A binder for this site on the DUF5619 domain-containing protein from Desulfosarcina had to cover a chemically mixed surface. Strands, helices and a loop met there, placing aromatic and aliphatic side chains next to charged groups and exposed backbone. Covering nonpolar surface generally favors binding, but burying a polar group without a partner carries a cost, and the two had to be balanced within a small area.

The target sequence was: MAKAPLKYQLINPLKIKSEQSDLDFTAARSMAEEKVKSLCPDPKLVSWYDATTGESHPKAECAGSGKPGWLNYAESCRCDTTVDINDEQYVFIYLTQP

The starting design, a 94-residue minibinder, was: SNLSRKERVELLRRLVIEEAKARNIEGIASGLIGLFKEQDPAEGADAVYETLKEVRKIVPDPEFIDRLFAKIRELASEEYKPAMDFIIGAFLAN

Computed backbone of the complex, before any changes:
Amino acid sequence: MAKAPLKYQLINPLKIKSEQSDLDFTAARSMAEEKVKSLCPDPKLVSWYDATTGESHPKAECAGSGKPGWLNYAESCRCDTTVDINDEQYVFIYLTQP
Amino acid sequence: SNLSRKERVELLRRLVIEEAKARNIEGIASGLIGLFKEQDPAEGADAVYETLKEVRKIVPDPEFIDRLFAKIRELASEEYKPAMDFIIGAFLAN
């Protein structure tokens, strides 16, 4: 079953392509954390989206914004780095600067 | 030190609920900020939002809720203000 891709203008994306079949959220999160920690000592995970389940955090949204809450929140918090795994299959957005 | 993060989060959530029953605005606000800080910001935002829904069930007075929001903004350090403003804005939109 194909999911419609989310084509948002992501914040400074670092793209990863994993060939692991059935990549789950826990593994994707670990992969993202490993990548971003190679660039910065203490990244803070601000938001994420999992296209395989449709789940995201935060789930909260402000009406009328035209953006999903996970992207709007990350922008509001002035995030600076995104790890994009498998073309928006998993999206993890970080703040790496204090 | 022998409690998991998940257990600490649940205890904080319960403490906020008790502060709401006591109508202790400062206790609710500081507890919500603490609940946010115990988690990654992604999970923290949802936890605060959901706990605010429970607080509103306990004290449905809109003036109380407005004073609570003011207190949250007062007590949150500059680092956390953008997250608190997002959460409050999302809560008010619903």

All structures were generated by a model, and all effects on binding were predicted from those structures rather than measured.

At the start, the binder's third helix lay against the target's Val46, Tyr73 and the stretch from His57 to Ala60. Its fifth helix reached the target's Ala60, Asn72 and Tyr73, while binder Asp40 formed a salt bridge with target Arg29. Each variant was made from the running best, initially this design, and compared with it.

Given A45K and A90S, the model expected diminished binding. Binder Ala45, in the third helix, had rested against target Pro58 and Tyr73, whereas Ala90, in the fifth, had only grazed the target's loop from Ala60 to Cys62. The variant could not be placed reliably, so its new contacts were unknown. A long, charged lysine plausibly fitted badly where a methyl group had sat between two rings, but the serine might also have contributed.

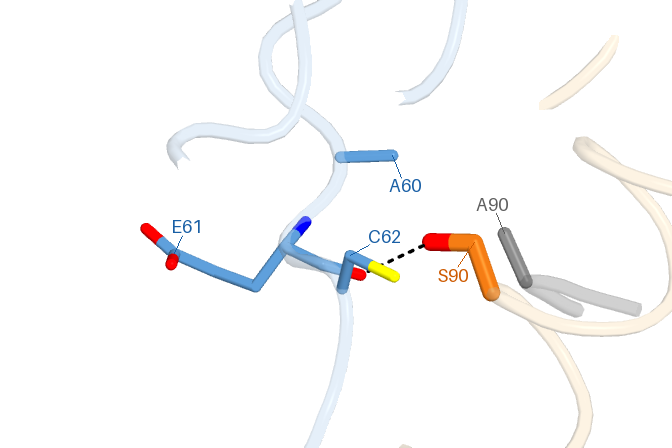
A90S beside target Ala60, Glu61 and Cys62, with the old side chain gray, the new one orange and target residues blue. Here and below, any dashes link polar atoms that lie close in one sampled model; the text counts only contacts that most of the models share.

Under D40M and P82Q, the interface was predicted to become weaker, and again no dependable binding arrangement emerged. Methionine could not replace the charge pairing between Asp40, in a binder loop, and target Arg29. Pro82, in the fifth helix, had made only slight contact with target Ser76 and Cys77. The missing salt bridge was a tempting explanation, though the two mutations could not be separated.

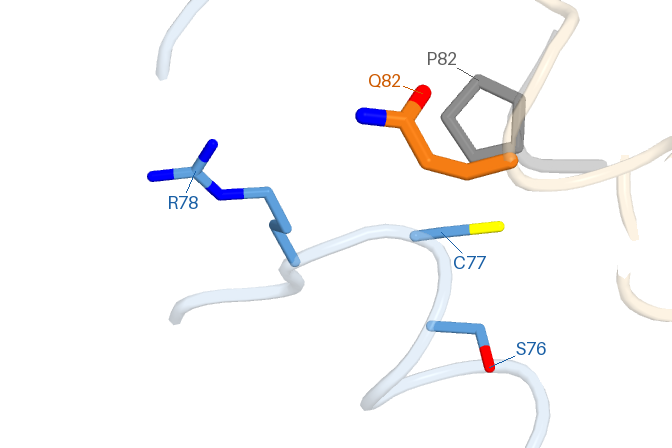
P82Q near target Ser76, Cys77 and Arg78.

In the D46M variant, the modelled interaction was preserved. Asp46, in the binder's third helix, had hydrogen-bonded to target His57 and to the backbone of Lys59 and Ala60. Methionine gave up those bonds but lay against His57, Pro58 and Lys59. Binder Ala42 gained a backbone hydrogen bond with target Leu45 and contact with Val46, and binder Phe86 shifted from target Ala60 to Pro58. The new contacts apparently offset the losses, but with no net gain the starting design was kept.

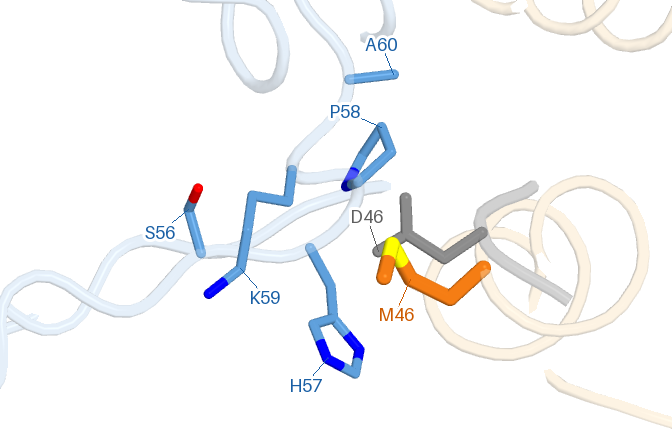
D46M alongside target residues Ser56 to Ala60.

The predicted verdict on E43V with D46A was much worse binding. Glu43, also in the third helix, had been just within reach of target Arg29, Trp48 and His57, and neither new side chain could be located with confidence. Alanine at binder position 46 offered neither aspartate's hydrogen bonds nor methionine's reach, which might explain why it fared differently. However, the variant also removed a second carboxylate and put a β-branched valine into a helix.

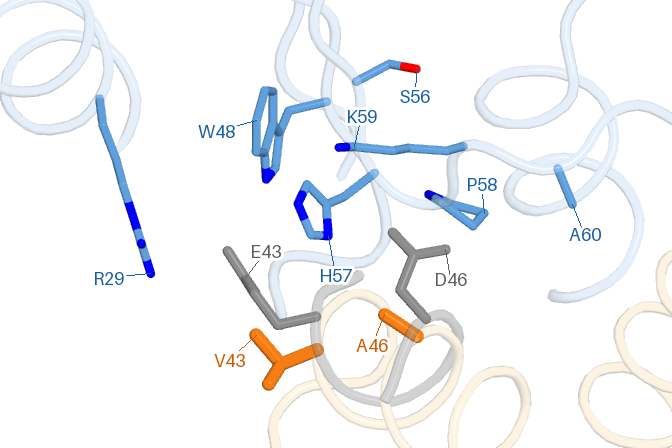
E43V and D46A with target Arg29, Trp48 and Ser56 to Ala60.

With P41E and F86T in place, computed binding was about the same as for the running best, but the binder sat differently. Pro41, in the third helix, had touched target Val46 and made a backbone hydrogen bond to Tyr73, and Phe86 had covered target Ala60, Asn72 and Tyr73. Now Glu41 met the target's Ala2 and Lys3, bonding to the latter's backbone, while Thr86 met Ala4, Tyr8 and Gln9. Because this was another interface, the tie did not show that the original site tolerated either mutation. Neither was kept.

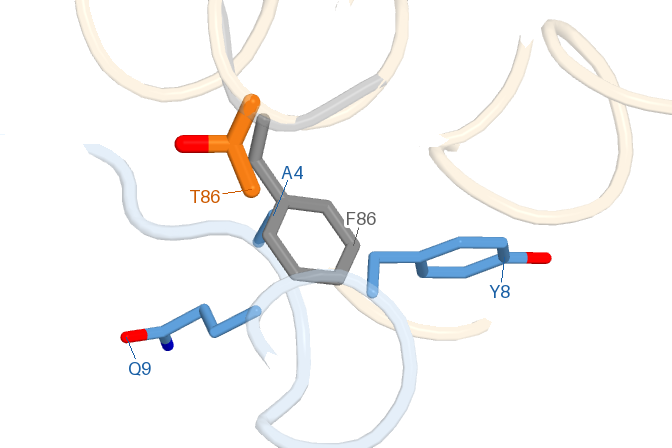
F86T near target Ala4, Tyr8 and Gln9, with the earlier binder superimposed on this variant's pose.

Given A83V and F86M, the model expected greatly diminished binding and found no convincing placement. Both original residues had leaned on target Tyr73 from the fifth helix. Valine added branching close to the backbone, and methionine exchanged a flat, rigid ring for a flexible chain. Either might have spoiled the fit around the tyrosine.

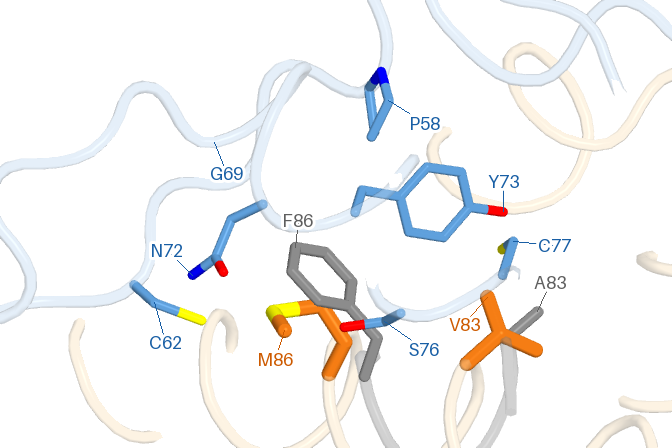
A83V and F86M with target Pro58, Cys62, Gly69, Asn72, Tyr73, Ser76 and Cys77.

Under F86D alone, the interface was predicted to become far weaker, with no trustworthy pose. This single mutation established that binder position 86 mattered. Aspartate was too short to cover the target's Ala60, Asn72 and Tyr73 as the ring had, and it would probably have paid heavily to shed water from its charge there.

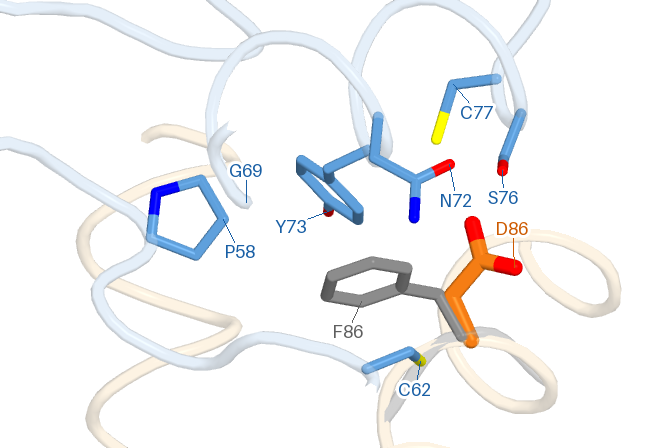
F86D superimposed on the earlier design's pose, with target Pro58, Cys62, Gly69, Asn72, Tyr73, Ser76 and Cys77.

In the A42P and Y49F variant, the modelled interaction was strengthened. Binder Ala42 had touched target His57 and shared a backbone hydrogen bond with Val46. Proline lost that bond but nestled against Leu45, Val46, Ser47, Trp48 and His57. Proline is often tolerated in a helix's first turn, and here its ring seemed to match the target strand well. Farther along the third helix, Phe49 touched target Ala60 just as tyrosine had. The contacts pointed to the proline, although losing the hydroxyl might also have helped. Both mutations entered the running best.

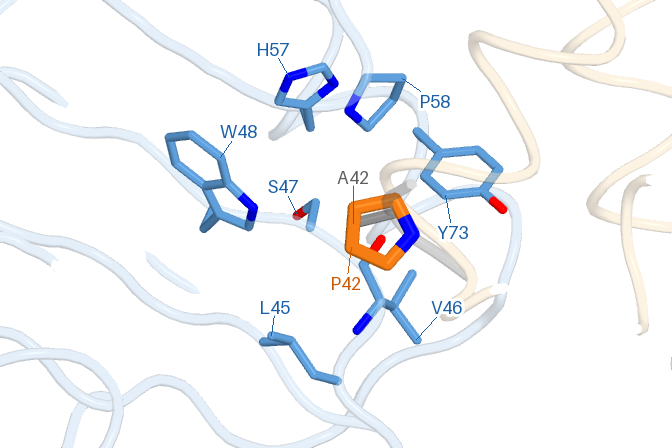
A42P with target Leu45 to Trp48, His57, Pro58 and Tyr73.

The predicted verdict on P41M was much improved binding. Like the proline before it, binder Met41 lay against target Val46 and made a backbone hydrogen bond to Tyr73, so the contacts did not explain the gain. Methionine might have filled the space more closely, or relieved the constraint of consecutive prolines at the start of the helix. This variant became the running best.

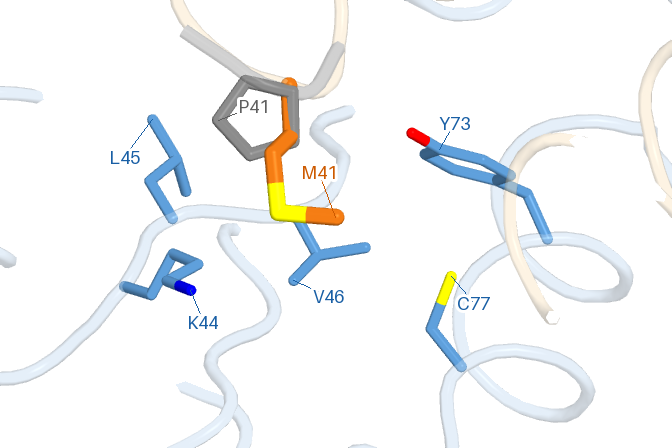
P41M near target Lys44, Leu45, Val46, Tyr73 and Cys77.

With P42L in place, computed binding was far weaker than for the running best. Binder Pro42 had fitted along target Leu45 to Trp48 and against His57. Leucine instead touched Arg29 and Leu45 and made a backbone hydrogen bond to His57. Binder Phe86 picked up target Pro58, but Asp40 lost its salt bridge to Arg29, Met41 its bond to Tyr73, and Glu43 a hydrogen bond it had by then formed with Trp48. Since both alanine and proline had been accommodated, leucine was probably too bulky and displaced its neighbors.

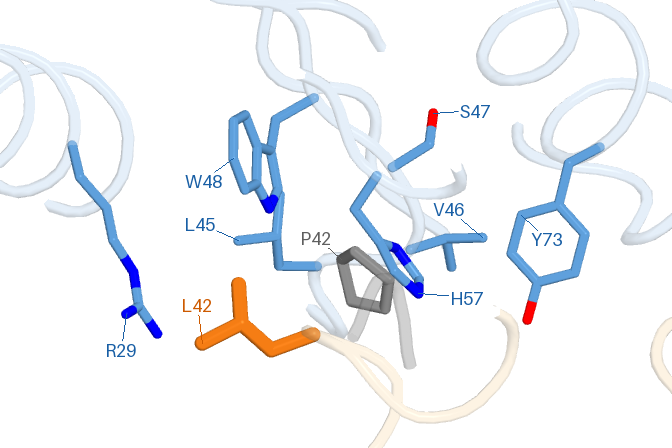
P42L with target Arg29, Leu45 to Trp48, His57 and Tyr73.

Given A83G and G89A, the model expected diminished binding. Binder Ala83 had pressed its methyl group against target Tyr73, whereas glycine merely skimmed Tyr73 and Cys77. Position 89, also in the fifth helix, stayed at the fringe of target Cys62 with either residue. Lost packing and glycine's poor helix propensity made A83G the likelier cause, though it was not tested alone.

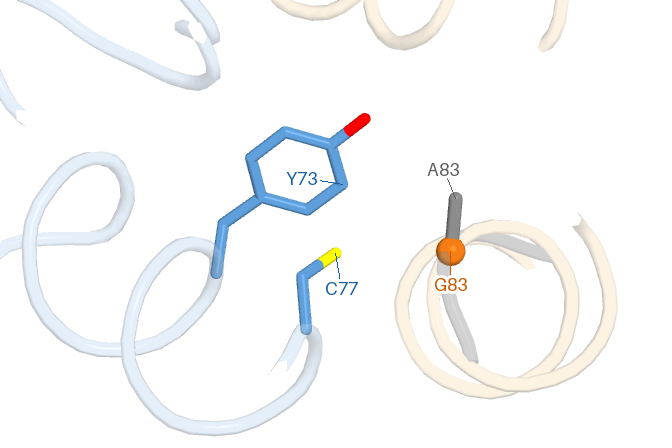
A83G beside target Tyr73 and Cys77.

Under F86W, the interface was predicted to become neither stronger nor weaker. Binder Phe86 by now covered target Ala60, Gly69, Asn72 and Tyr73. Tryptophan kept these, reached Pro58 and Ser76, and hydrogen-bonded to Asn72, but binder Ala93 lost contact with target Cys62. The larger ring evidently had room, perhaps at the expense of the helix's far end. Phenylalanine was retained.

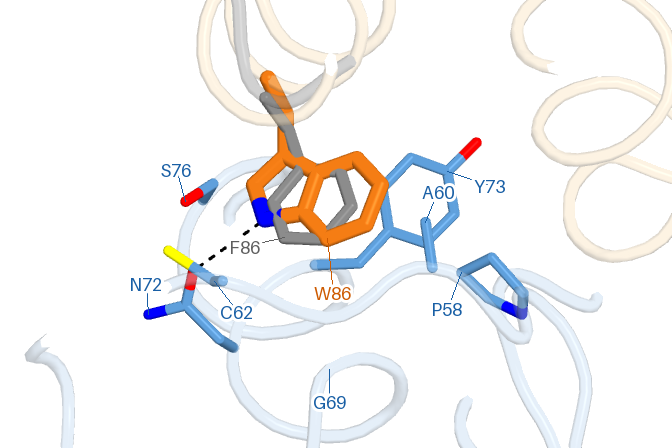
F86W with target Pro58, Ala60, Cys62, Gly69, Asn72, Tyr73 and Ser76.

In the F36L and E79P variant, the modelled interaction was preserved. Position 36, in the binder's second helix, only brushed target Tyr73 before and after. In the fifth helix, Glu79's salt bridge with target Lys44 gave way to simple contact from proline. Binder Ala93 also left target Cys62, and Asn94 lost its hydrogen bond to the backbone of Glu61. That these losses cost so little suggested that the salt bridge was dispensable, unless the new residues compensated in some unseen way. The running best was unchanged.

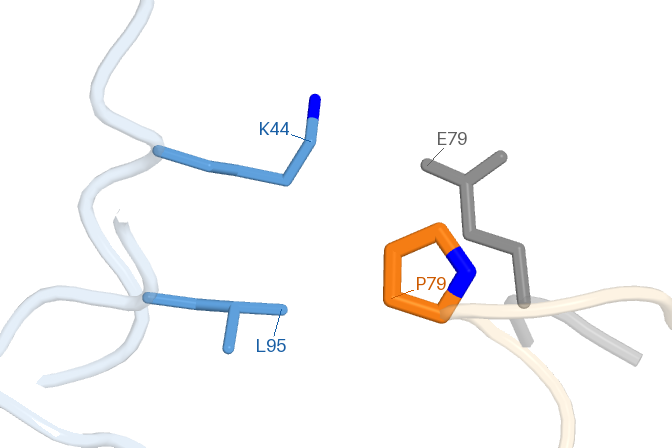
E79P near target Lys44 and Leu95.

The predicted verdict on P82Q with A90F was much worse binding. Glutamine at binder position 82 remained marginal, near target Ser76, Cys77 and Arg78. Binder Ala90 had rested on target Glu61, whereas phenylalanine moved onto Ala60. At the same time, binder Asp46 lost its bond to the Ala60 backbone, Phe49 lost contact with that residue, and Ala93 parted from Cys62. The new ring appeared to crowd the target loop, but P82Q had now featured in two weakened variants and could not be cleared.

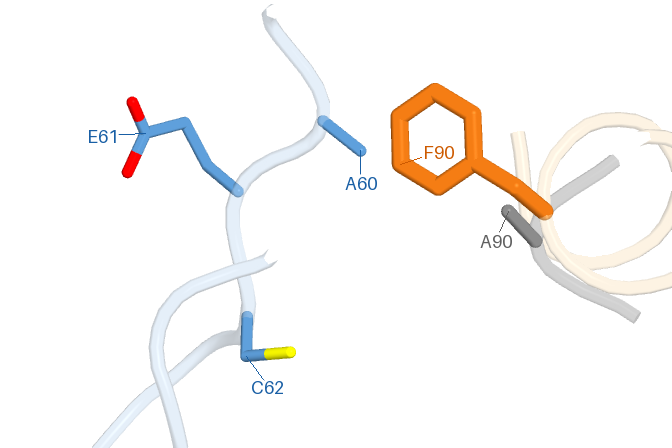
A90F beside target Ala60, Glu61 and Cys62.

With A83P and A93S in place, computed binding was stronger than for the running best. Binder Pro83 kept alanine's contact with target Tyr73 and added Cys77. At the end of the fifth helix, Ser93 kept contact with target Cys62, extended to Ala63 and hydrogen-bonded to its backbone. A compact ring plausibly suited the first spot and a small hydroxyl the exposed loop backbone, though their contributions could not be divided. Both were carried forward.

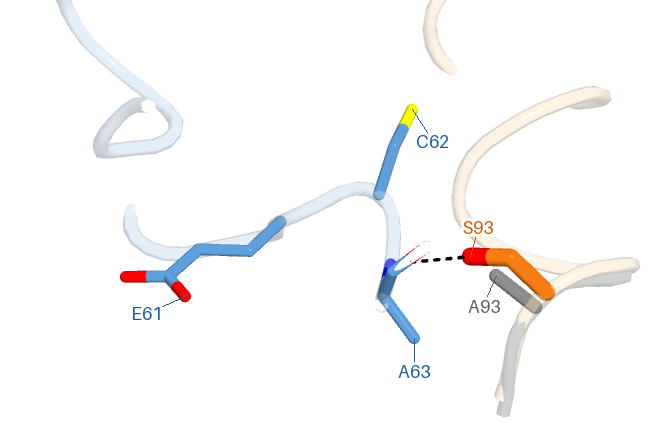
A93S beside target Glu61, Cys62 and Ala63.

Given F86Y, the model expected essentially unaltered binding. The binder's tyrosine stayed against target Asn72 and Tyr73, traded packing on Ala60 and Gly69 for Cys62 and Ser76, and hydrogen-bonded to the Ala60 backbone. As with tryptophan, an added bond brought no clear advantage, perhaps because it only repaid the cost of removing a polar group from water. Phe86 stayed.

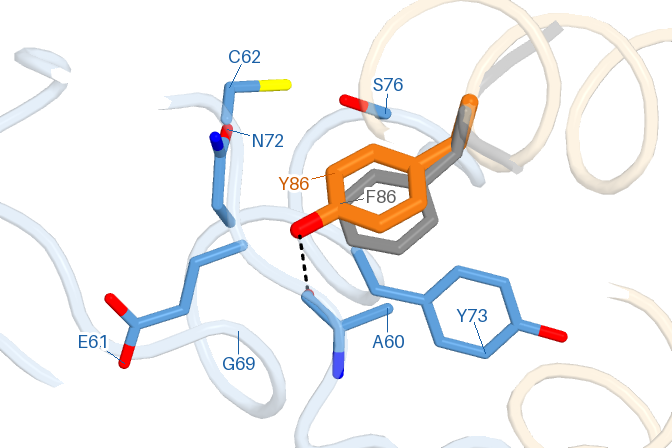
F86Y with target Ala60 to Cys62, Gly69, Asn72, Tyr73 and Ser76.

Under S93H, the interface was predicted to become weaker. Histidine still touched target Cys62 but lost serine's contact and hydrogen bond with Ala63, and binder Asn94 lost its bond to the Glu61 backbone. The imidazole was probably too large to let the end of the binder settle against this loop, where alanine and serine had both fitted.

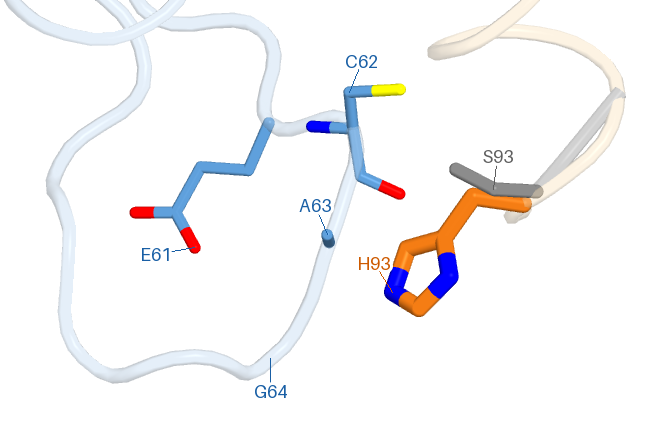
S93H alongside target residues Glu61 to Gly64.

In the F86Y and N94R variant, the modelled interaction was preserved. Binder Tyr86 repeated its earlier contacts, and arginine at the binder's C-terminus hydrogen-bonded to the backbone of target Glu61, as asparagine had. Since F86Y alone had been neutral, the added positive charge seemed to contribute little, despite the nearby glutamate. Neither mutation was adopted.

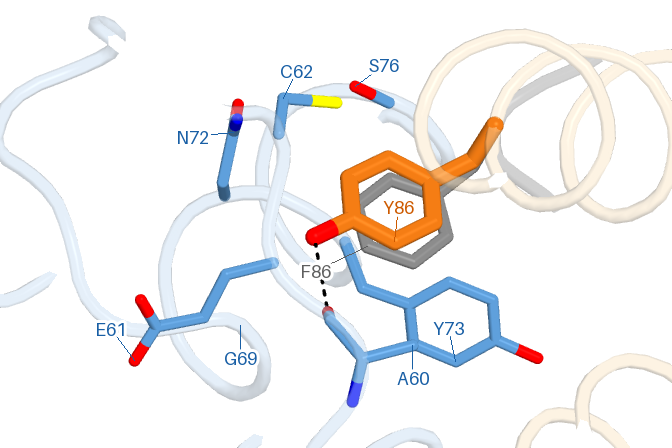
F86Y, from the variant that also carried N94R, with target Ala60 to Cys62, Gly69, Asn72, Tyr73 and Ser76.

The best design overall carried P41M, A42P, Y49F, A83P and A93S. It had a confidently modelled interface and was predicted to bind far better than the starting design.

Its sequence was: SNLSRKERVELLRRLVIEEAKARNIEGIASGLIGLFKEQDMPEGADAVFETLKEVRKIVPDPEFIDRLFAKIRELASEEYKPPMDFIIGAFLSN

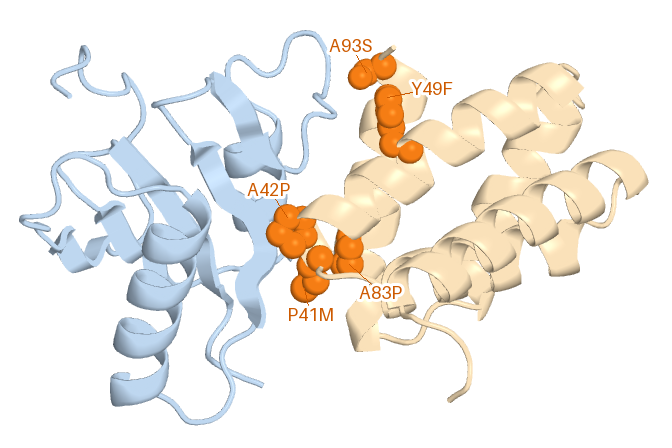
The whole final complex, with the target pale blue, the binder pale orange and side chains that differ from the start as orange spheres.

Taken together, the predictions favored close nonpolar packing on the target's Leu45 to Trp48 strand and around Tyr73. On the binder, that meant methionine at 41, a compact proline at 42, alanine at 45, proline at 83 and an aromatic ring at 86, where phenylalanine, tyrosine and tryptophan served about equally. Phe49 covered target Ala60, although its benefit, like those of Pro42 and Pro83, was never isolated from a partner mutation.

Around this core, the predictions favored keeping binder Asp40 opposite target Arg29, Glu43 near Trp48, and either aspartate or methionine at 46 against His57 to Lys59. The target's loop from Ala60 to Ala63 was best met by small residues, with alanine at binder position 90 and serine at 93. The clearest things to avoid were leucine at 42, aspartate at 86 and histidine at 93. Paired mutations also cast suspicion on lysine at 45, alanine at 46, glutamine at 82, glycine or valine at 83 and phenylalanine at 90. Extra bulk or an extra hydrogen bond did not by itself improve predicted binding, and a mutation was best judged by what happened to its neighbors' contacts as well as its own.